# Minibinder interface with a Lactuca serine/threonine kinase

A phenylalanine on a short helix is the only aromatic residue in this binding site, which otherwise consists mostly of loops. The target is a non-specific serine/threonine protein kinase from Lactuca, possibly a single domain of it, and the binder is a 68-residue minibinder.

Target sequence: MEMDMTPHENRDKSVGPIPSELGKLKSLTDFKVNNNQISGSIPPEFGNLTQLQRLDMSSNHLIGEIPKEFGKMKRVLYLSLAANQLSDGIPLKLGFCELLEVLDISKNRLNGSIPGSIGQ

Starting binder sequence: MRRRRLKPRKNIRIDEDTAERVREEAEALGYAPGEAFDYEYDEEEGVRVTLEIDERGNVYLRRYVYED

The predicted pose of the binder on its target:
Amino acid sequence: MEMDMTPHENRDKSVGPIPSELGKLKSLTDFKVNNNQISGSIPPEFGNLTQLQRLDMSSNHLIGEIPKEFGKMKRVLYLSLAANQLSDGIPLKLGFCELLEVLDISKNRLNGSIPGSIGQ
Amino acid sequence: MRRRRLKPRKNIRIDEDTAERVREEAEALGYAPGEAFDYEYDEEEGVRVTLEIDERGNVYLRRYVYED
């Protein structure tokens, strides 16, 4: 099952937060909401989408950290969170995405995941 | 009895925009560019994952698994 909500040529952009209930759609293989005005944090429940192959939430107004639960997405090949306002460290659990070929987390507020700085 | 060794399995190159911030943080903590970056081991998956900076300054998220 594919979900593509990208605006194409003069279509209205989506706004508001990503509903956590979308993490229940276990058959999703593609989730694309890039180039919208989506806000709020990334639902950790998306880690439950274990059939997901492509995730693109780039170019939105997302905030907060990248959920460590994304490490459960064992089939993901393409993951883009670029051009948002995501913060804190790169979660090392992303390395558990054993099929991941493309990771784009550029143009955010991310830093290294150095343990001594967590919770200061 | 433990006879297994960790070997590299997959490397994900971090984008240059994020890598620049990672390198700056590593330098502030006393790691020079091109030197080994400290590793974190997570036993949850039977896998070690590290954030590493190579000798050319490239930043990788590297996955190591136990050898058979």
């Amino acid at each position: 099952m594919e979900m593509d909500m990208t605006p194409h040529e003069n279509r209205d952009k989506s706004v508001g937060p990503i509903p956590s209930e979308l993490g229940k759609l276990k058959s999703l293989t593609d989730f694309k909401v890039n180039n919208n005005q989506i806000s709020g944090s990334i639902p950790p429940e998306f880690g439950n989408l274990t059939q997901l192959q492509r995730l693109d939430m780039s170019s939105n107004h997302l905030i907060g950290e990248i959920p460590k639960e994304f490490g459960k997405m064992k089939r993901v090949l393409y993951l883009s969170l670029a051009a948002n306002q995501l913060s804190d460290g790169i979660p090392l659990k992303l390395g558990f995405c054993e099929l991941l070929e493309v990771l784009d987390i550029s143009k955010n507020r991310l830093n290294g995941s150095i343990p001594g700085s967590i919770g200061q | 009895m433990r006879r297994r060794r960790l070997k590299p399995r997959k490397n994900i190159r971090i984008d240059e925009d994020t890598a620049e911030r990672v390198r700056e943080e590593a330098e502030a903590l006393g790691y020079a560019p091109g030197e080994a970056f400290d590793y974190e081991y997570d036993e949850e998956e039977g896998v070690r994952v590290t954030l590493e900076i190579d000798e050319r300054g490239n930043v990788y998220l590297r996955r190591y698994v136990y050898e058979d």

All structures and binding outcomes here are computed predictions, and none comes from an experiment. Each trial edits the incumbent, the best design so far, and is compared with it.

In the starting model, binder strand 1 lies against target L100 and L103. Binder helix 1 follows the target loop from S106 to G112, hydrogen bonding to its backbone. Strands 2 to 4 cover the target helix that carries the phenylalanine, F96, and strand 2 also reaches target I114.

## Around target I114

Trial 1 combines F37L in binder strand 2 with E45R in the following loop. The variant is predicted to bind more avidly than the starting design, and it becomes the incumbent with both edits.

L37 keeps the contact that phenylalanine makes with target I114, and binder Y31 now also rests against that isoleucine. The smaller leucine may let these nonpolar groups fit together better. E45R replaces a salt bridge to target K74 with a like-charge pairing, which would ordinarily be a cost. Chemistry therefore points toward F37L, but the trial does not separate the edits.

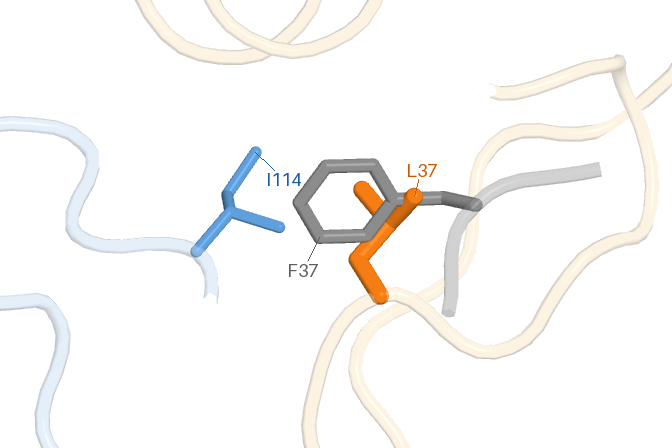
F37L beside target I114, with the old side chain in gray, the new one in orange and the target in blue. Throughout, dashed lines are the polar contacts of just the one model drawn; the text follows the consensus of the predictions, so the two can differ.

Trial 2 pairs Y31F, in the loop after binder helix 1, with L37Q. In this variant, the modelled interaction with the target is weakened, and neither edit is kept.

In the incumbent, Y31 touches target I114 and hydrogen bonds to the backbone of target P115. Phenylalanine lacks the hydroxyl and here holds no steady contact. Q37 still reaches I114, but sets a polar amide against a hydrocarbon side chain. Either change could account for the loss.

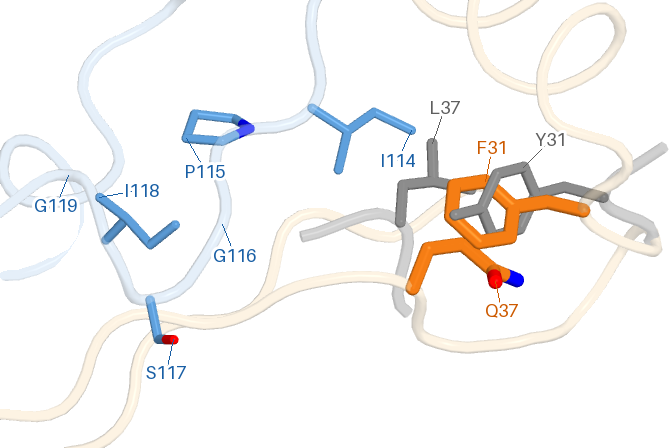
Y31F and L37Q beside the target segment from I114 to G119.

Trial 3 makes L29Q in binder helix 1. Per the model, binding moves downward relative to the incumbent, so L29 stays.

Leucine lies against target I114, whereas glutamine only grazes it. Binder E25 also loses its hydrogen bond to the backbone of target G112. A nonpolar side chain at position 29 plausibly helps seat this end of the helix on the target loop.

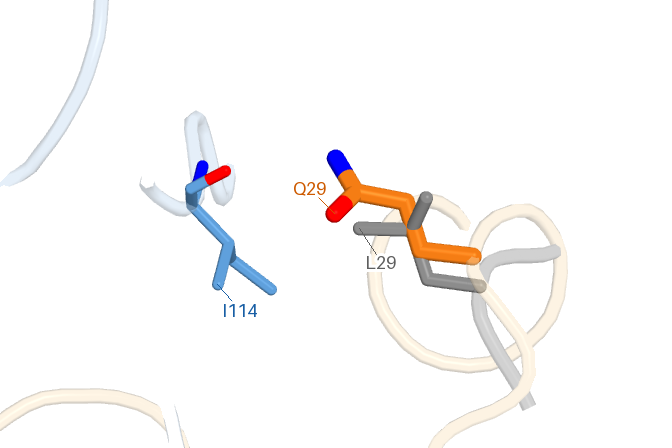
L29Q near target I114, with the old binder laid onto the new pose.

## The binder sheet, from target I90 to I118

Trial 4 makes V49R in binder strand 3. Per the model, the edit probably lowers affinity by a large margin, and it is dropped.

V49 sits against G95 and F96 of the target helix. With arginine, the model cannot place the binder with confidence, so there are no new contacts to interpret. Glycine and an aromatic ring offer a close, largely nonpolar surface that suits a compact valine, and a long charged side chain probably does not fit there.

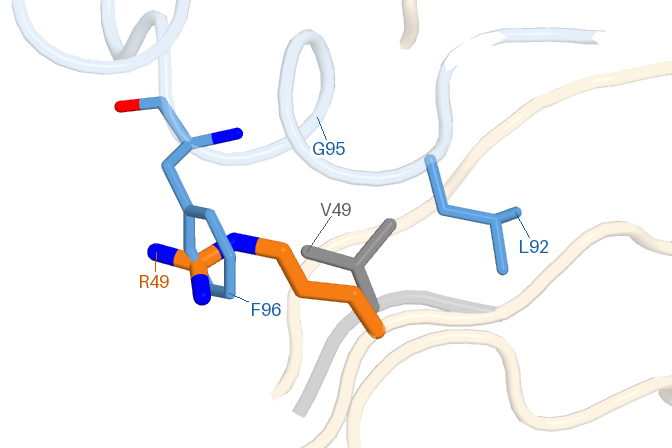
V49R with target L92, G95 and F96, the variant laid onto the earlier design's pose.

For trial 5, consider L37F with D38M, both in binder strand 2. Predicted affinity is lowered relative to the incumbent, which stays in place.

The restored phenylalanine leaves target I114 and only brushes G112. M38 takes up contact with I114 instead, giving up the aspartate's contacts with target L92 and P115. Binder R21 gains a contact with target N111. The strand appears to sit differently against the loop, and although the result fits a preference for leucine at 37, D38M may be just as responsible.

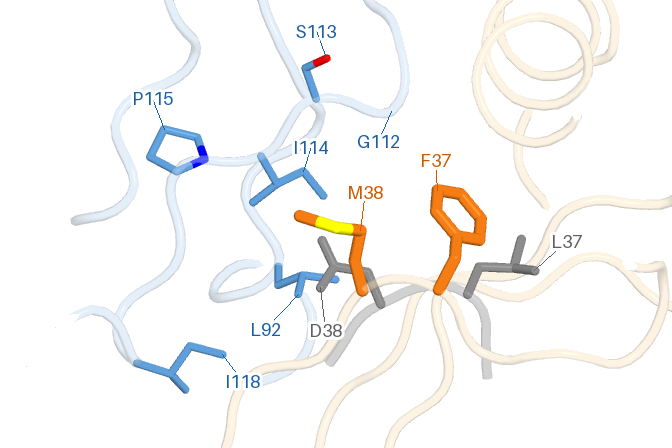
L37F and D38M with target L92, G112 to P115, and I118.

Trial 6 makes Y39F in binder strand 2. The variant is expected to bind far less avidly than the incumbent and is set aside.

Y39 contacts target I118, and the variant has no reliable pose. The edit removes only a hydroxyl, for which no hydrogen bond to the target is seen, so the contacts do not explain a loss this large.

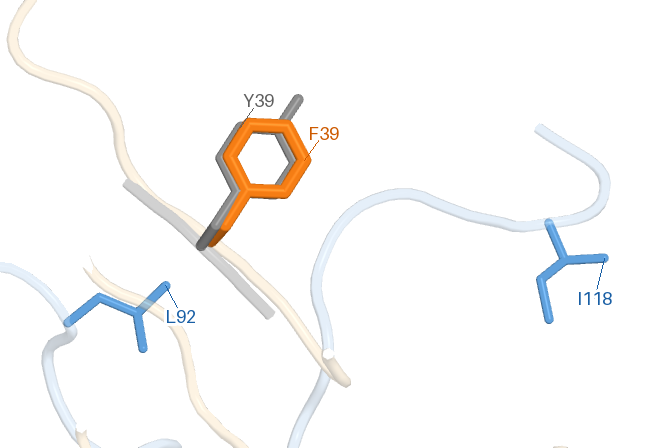
Y39F with target L92 and I118.

Trial 7 makes L51M in binder strand 3. The computed interaction is greatly weakened, and L51 is retained.

Leucine makes only glancing contact with target I90 and L92, yet methionine leaves the binder's placement uncertain. Such light contacts hardly account for the result. One possibility is that the branched leucine supports the binder's own fold in a way the more flexible methionine does not.

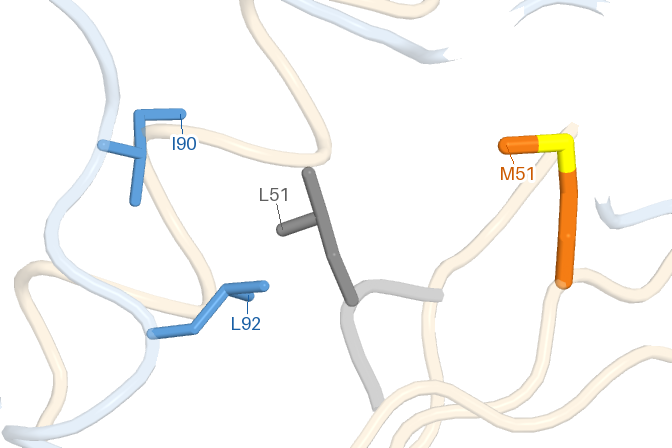
L51M with target I90 and L92, the variant superimposed on the earlier design's pose.

## Binder helix 1 and the target G112 loop

Trial 8 combines A26T in binder helix 1 with E35D in the loop beyond it. Per the model, binding after these edits moves downward, and the incumbent stands.

Alanine and threonine both just skim target I114, and neither acid at 35 holds a steady target contact. The losses appear elsewhere: binder E25 and Y31 no longer rest on I114, and binder D38 comes away from target P115. The bulkier, branched threonine may displace its neighbors, though an effect of E35D on the loop cannot be excluded.

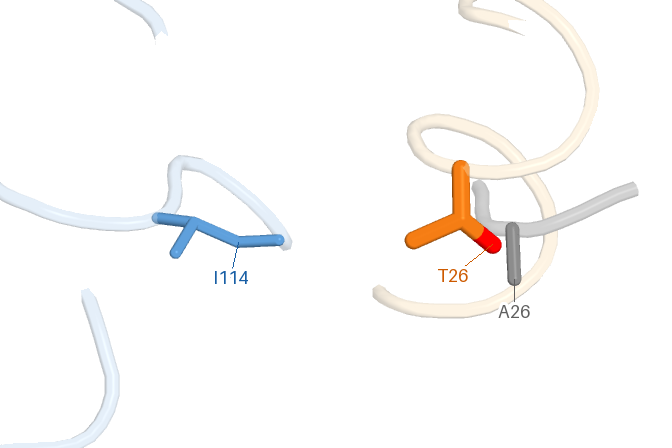
A26T beside target I114.

Trial 9 makes E25M in binder helix 1. The model suggests that this sharply lowers affinity, and the edit is discarded.

E25 hydrogen bonds to the backbone of target G112, S113 and I114, and lies against G112 and I114. A carboxylate is well suited to the exposed backbone NH groups of a loop. Methionine offers no comparable polar group, and the variant yields no trustworthy pose.

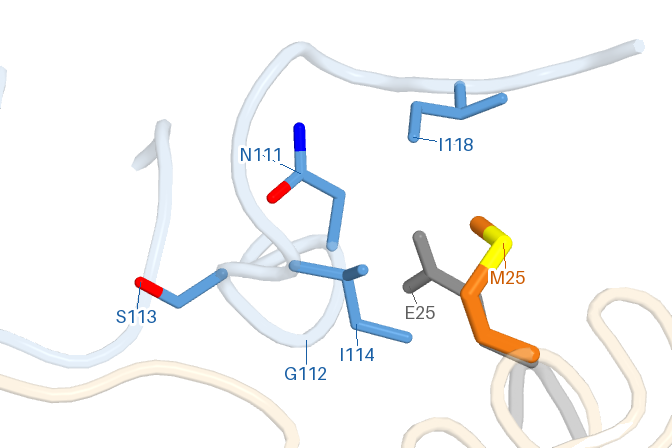
E25M with target N111 to I114, and I118.

For trial 10, consider E25K at the same position. Predicted affinity is neither clearly raised nor lowered, and the incumbent keeps E25.

Lysine loses the glutamate's backbone hydrogen bonds but still touches target I114, while binder R21 and V22 gain contacts with target N111 that may compensate. Those hydrogen bonds thus seem dispensable, and their loss alone cannot explain E25M. A reading that fits both edits is that position 25 needs a long side chain with a polar tip, of either charge.

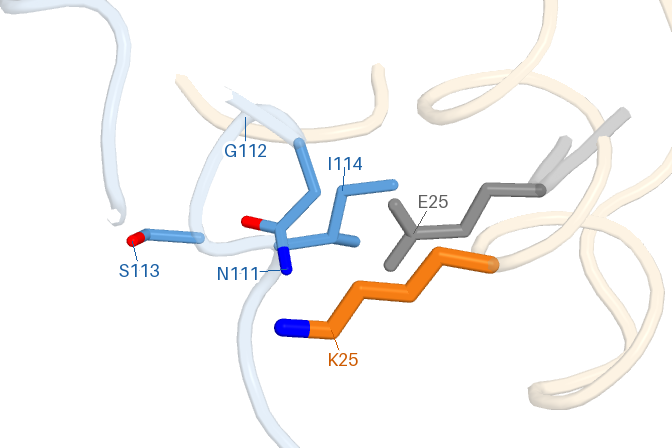
E25K with target N111, G112, S113 and I114.

## Binder strands and the rim of the I114 patch

Trial 11 pairs R13S in binder strand 1 with L29S in helix 1. The variant is predicted to bind less avidly than the incumbent and is not carried forward.

R13 forms backbone-to-backbone hydrogen bonds with target E101 and L103, and L29 covers target I114. Neither serine keeps a steady target contact. Serine has the same backbone groups as arginine, so the effect at 13 is presumably indirect, perhaps a loosened strand. At 29 it is probably too short and polar to replace leucine. The share of each edit is unknown.

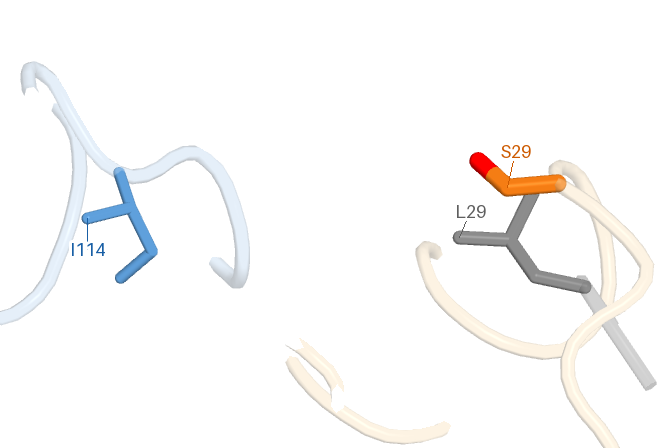
L29S beside target I114.

Trial 12 makes K7V in binder strand 1. The modelled interaction is strengthened, and this variant becomes the incumbent.

Neither lysine nor valine touches the target consistently, so contacts do not explain the gain. Valine generally favors strand conformations and may steady the strand that presents binder K10 and I12 to the target.

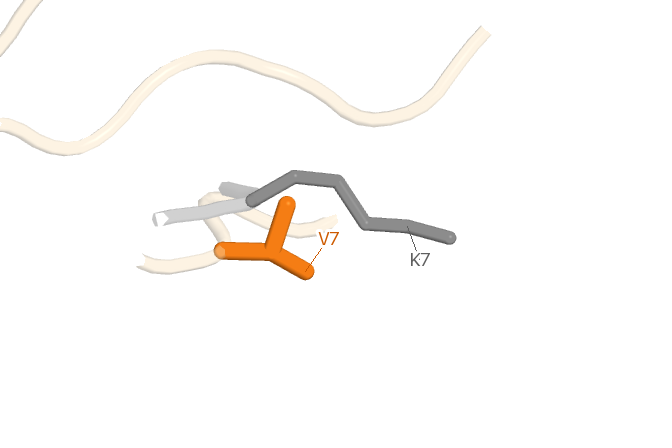
K7V, with no target residue close enough to be drawn.

Trial 13 combines Y31F in the binder loop with Y39E in strand 2. Per the model, binding moves neither up nor down appreciably, and the incumbent keeps both tyrosines.

F31 loses the hydrogen bond to target P115 but this time stays against I114. In this incumbent Y39 only grazes target L92, and glutamate does likewise. Position 39 therefore does not always need an aromatic ring. Taken with Y39F, this may indicate a preference for a polar group, although the background and the accompanying edit complicate the comparison.

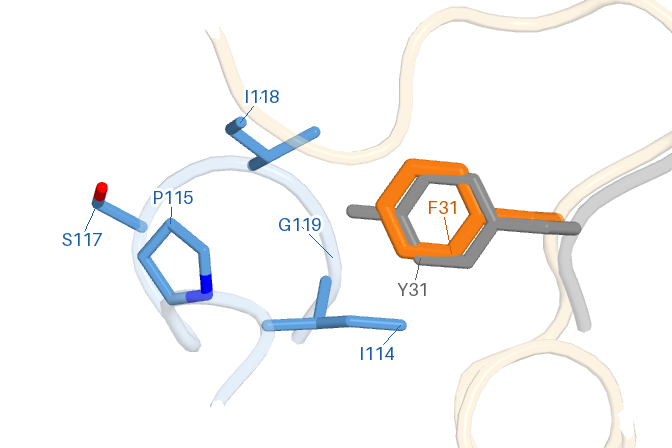
Y31F with target I114, P115 and S117 to G119.

Trial 14 makes R48L in binder strand 3. Per the model, it probably boosts affinity, and the edit joins the incumbent.

Neither residue has a steady target contact, so the cause is not visible at the interface. Position 48 lies between binder V47 and V49, which meet target F96, and side chains along a strand alternate faces. Leucine may stabilize the sheet from the opposite face.

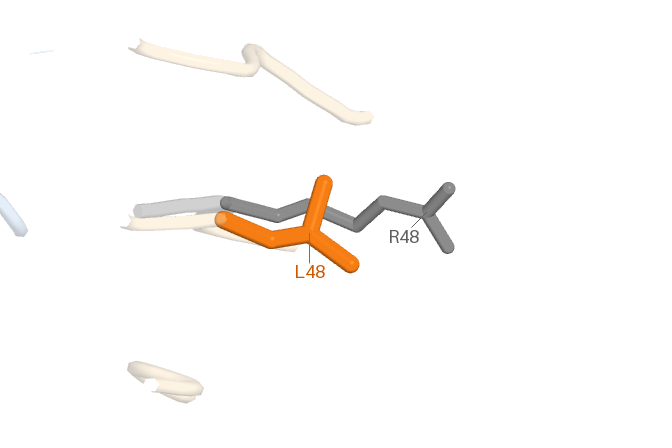
R48L, with no target residue near enough to be shown.

For trial 15, consider L29N in binder helix 1 with L37Y in strand 2. Computed affinity falls far below the incumbent's, and both leucines stay.

L29 spans target I114, G116 and S117, while asparagine holds no steady contact. Y37 meets target G112 in place of I114. Binder E25 also loses its packing against G112 and I114 and its hydrogen bond to the I114 backbone. New contacts, from binder D38 to target I114 and binder L61 to target G95, do not make up the difference. The edits together appear to dismantle the nonpolar cluster around I114.

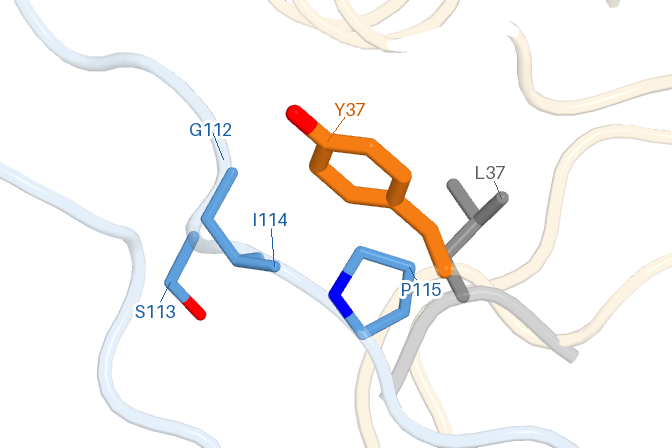
L37Y beside the target segment from G112 to P115.

Trial 16 pairs Y31F in the binder loop with T50S in strand 3. The variant is expected to bind less avidly than the incumbent, and neither edit is adopted.

F31 keeps target I114 but loses the tyrosine's contact with I118 and its hydrogen bond to P115. Threonine and serine at 50 both brush target L92, and binder R21 loses contact with target R109. The missing hydroxyl is a plausible cause, but Y31F is never tested alone and is tolerated alongside Y39E. Serine's lower preference for strands may also contribute.

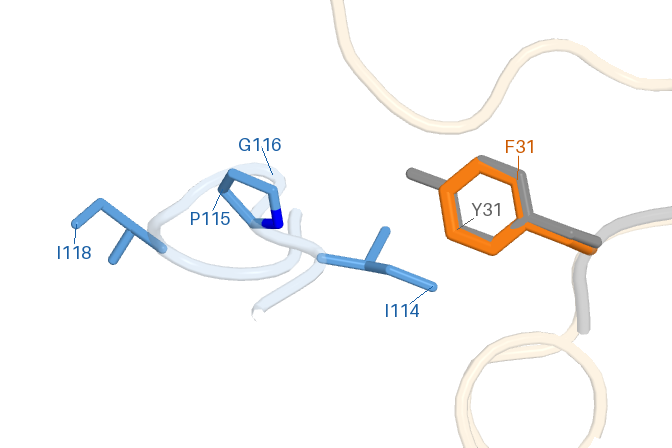
Y31F with target I114, P115, G116 and I118.

## The whole interface

The best design is the incumbent from trial 14, carrying K7V, F37L, E45R and R48L. Its predicted binding is far better than that of the start, and its interface is modelled with confidence.

Final binder sequence: MRRRRLVPRKNIRIDEDTAERVREEAEALGYAPGEALDYEYDEERGVLVTLEIDERGNVYLRRYVYED

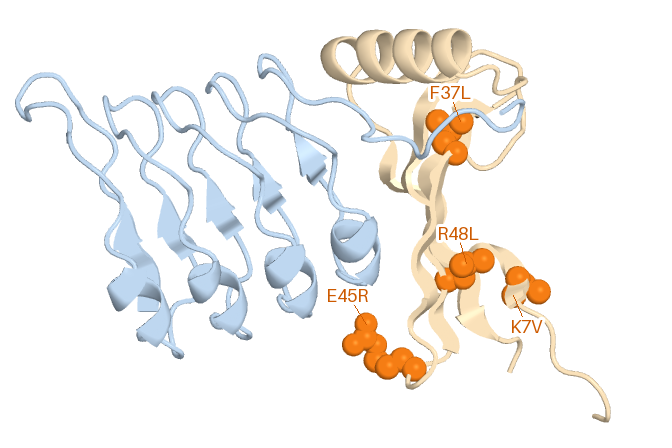
The final complex, with the target in pale blue, the binder in pale orange and the side chains changed by K7V, F37L, E45R and R48L as orange spheres.

The predictions favor a binder that surrounds target I114 with nonpolar surface, using leucines at 29 and 37 and, less certainly, tyrosine at 31 to reach the P115 backbone. Binder position 25 takes a long charged side chain, with glutamate and lysine about equal. Against the target helix, the favored design keeps a compact valine at 49, supported by V47 and L61, with leucine at 51. Away from the target, valine at 7 and leucine at 48 are preferred to the original basic residues.

Other modelled contacts are untested by edits. Binder K10, D15, D17, T18 and R21 hydrogen bond to the target backbone, I12 covers target L100 and L103, and E40 and R63 form salt bridges with target K93 and E98, respectively.

The predictions argue most strongly against V49R, L51M, E25M, Y39F and the L29N and L37Y pair. They also disfavor polar residues at binder position 29 and, on the evidence of combined edits only, aromatic or polar replacements for the leucine at 37.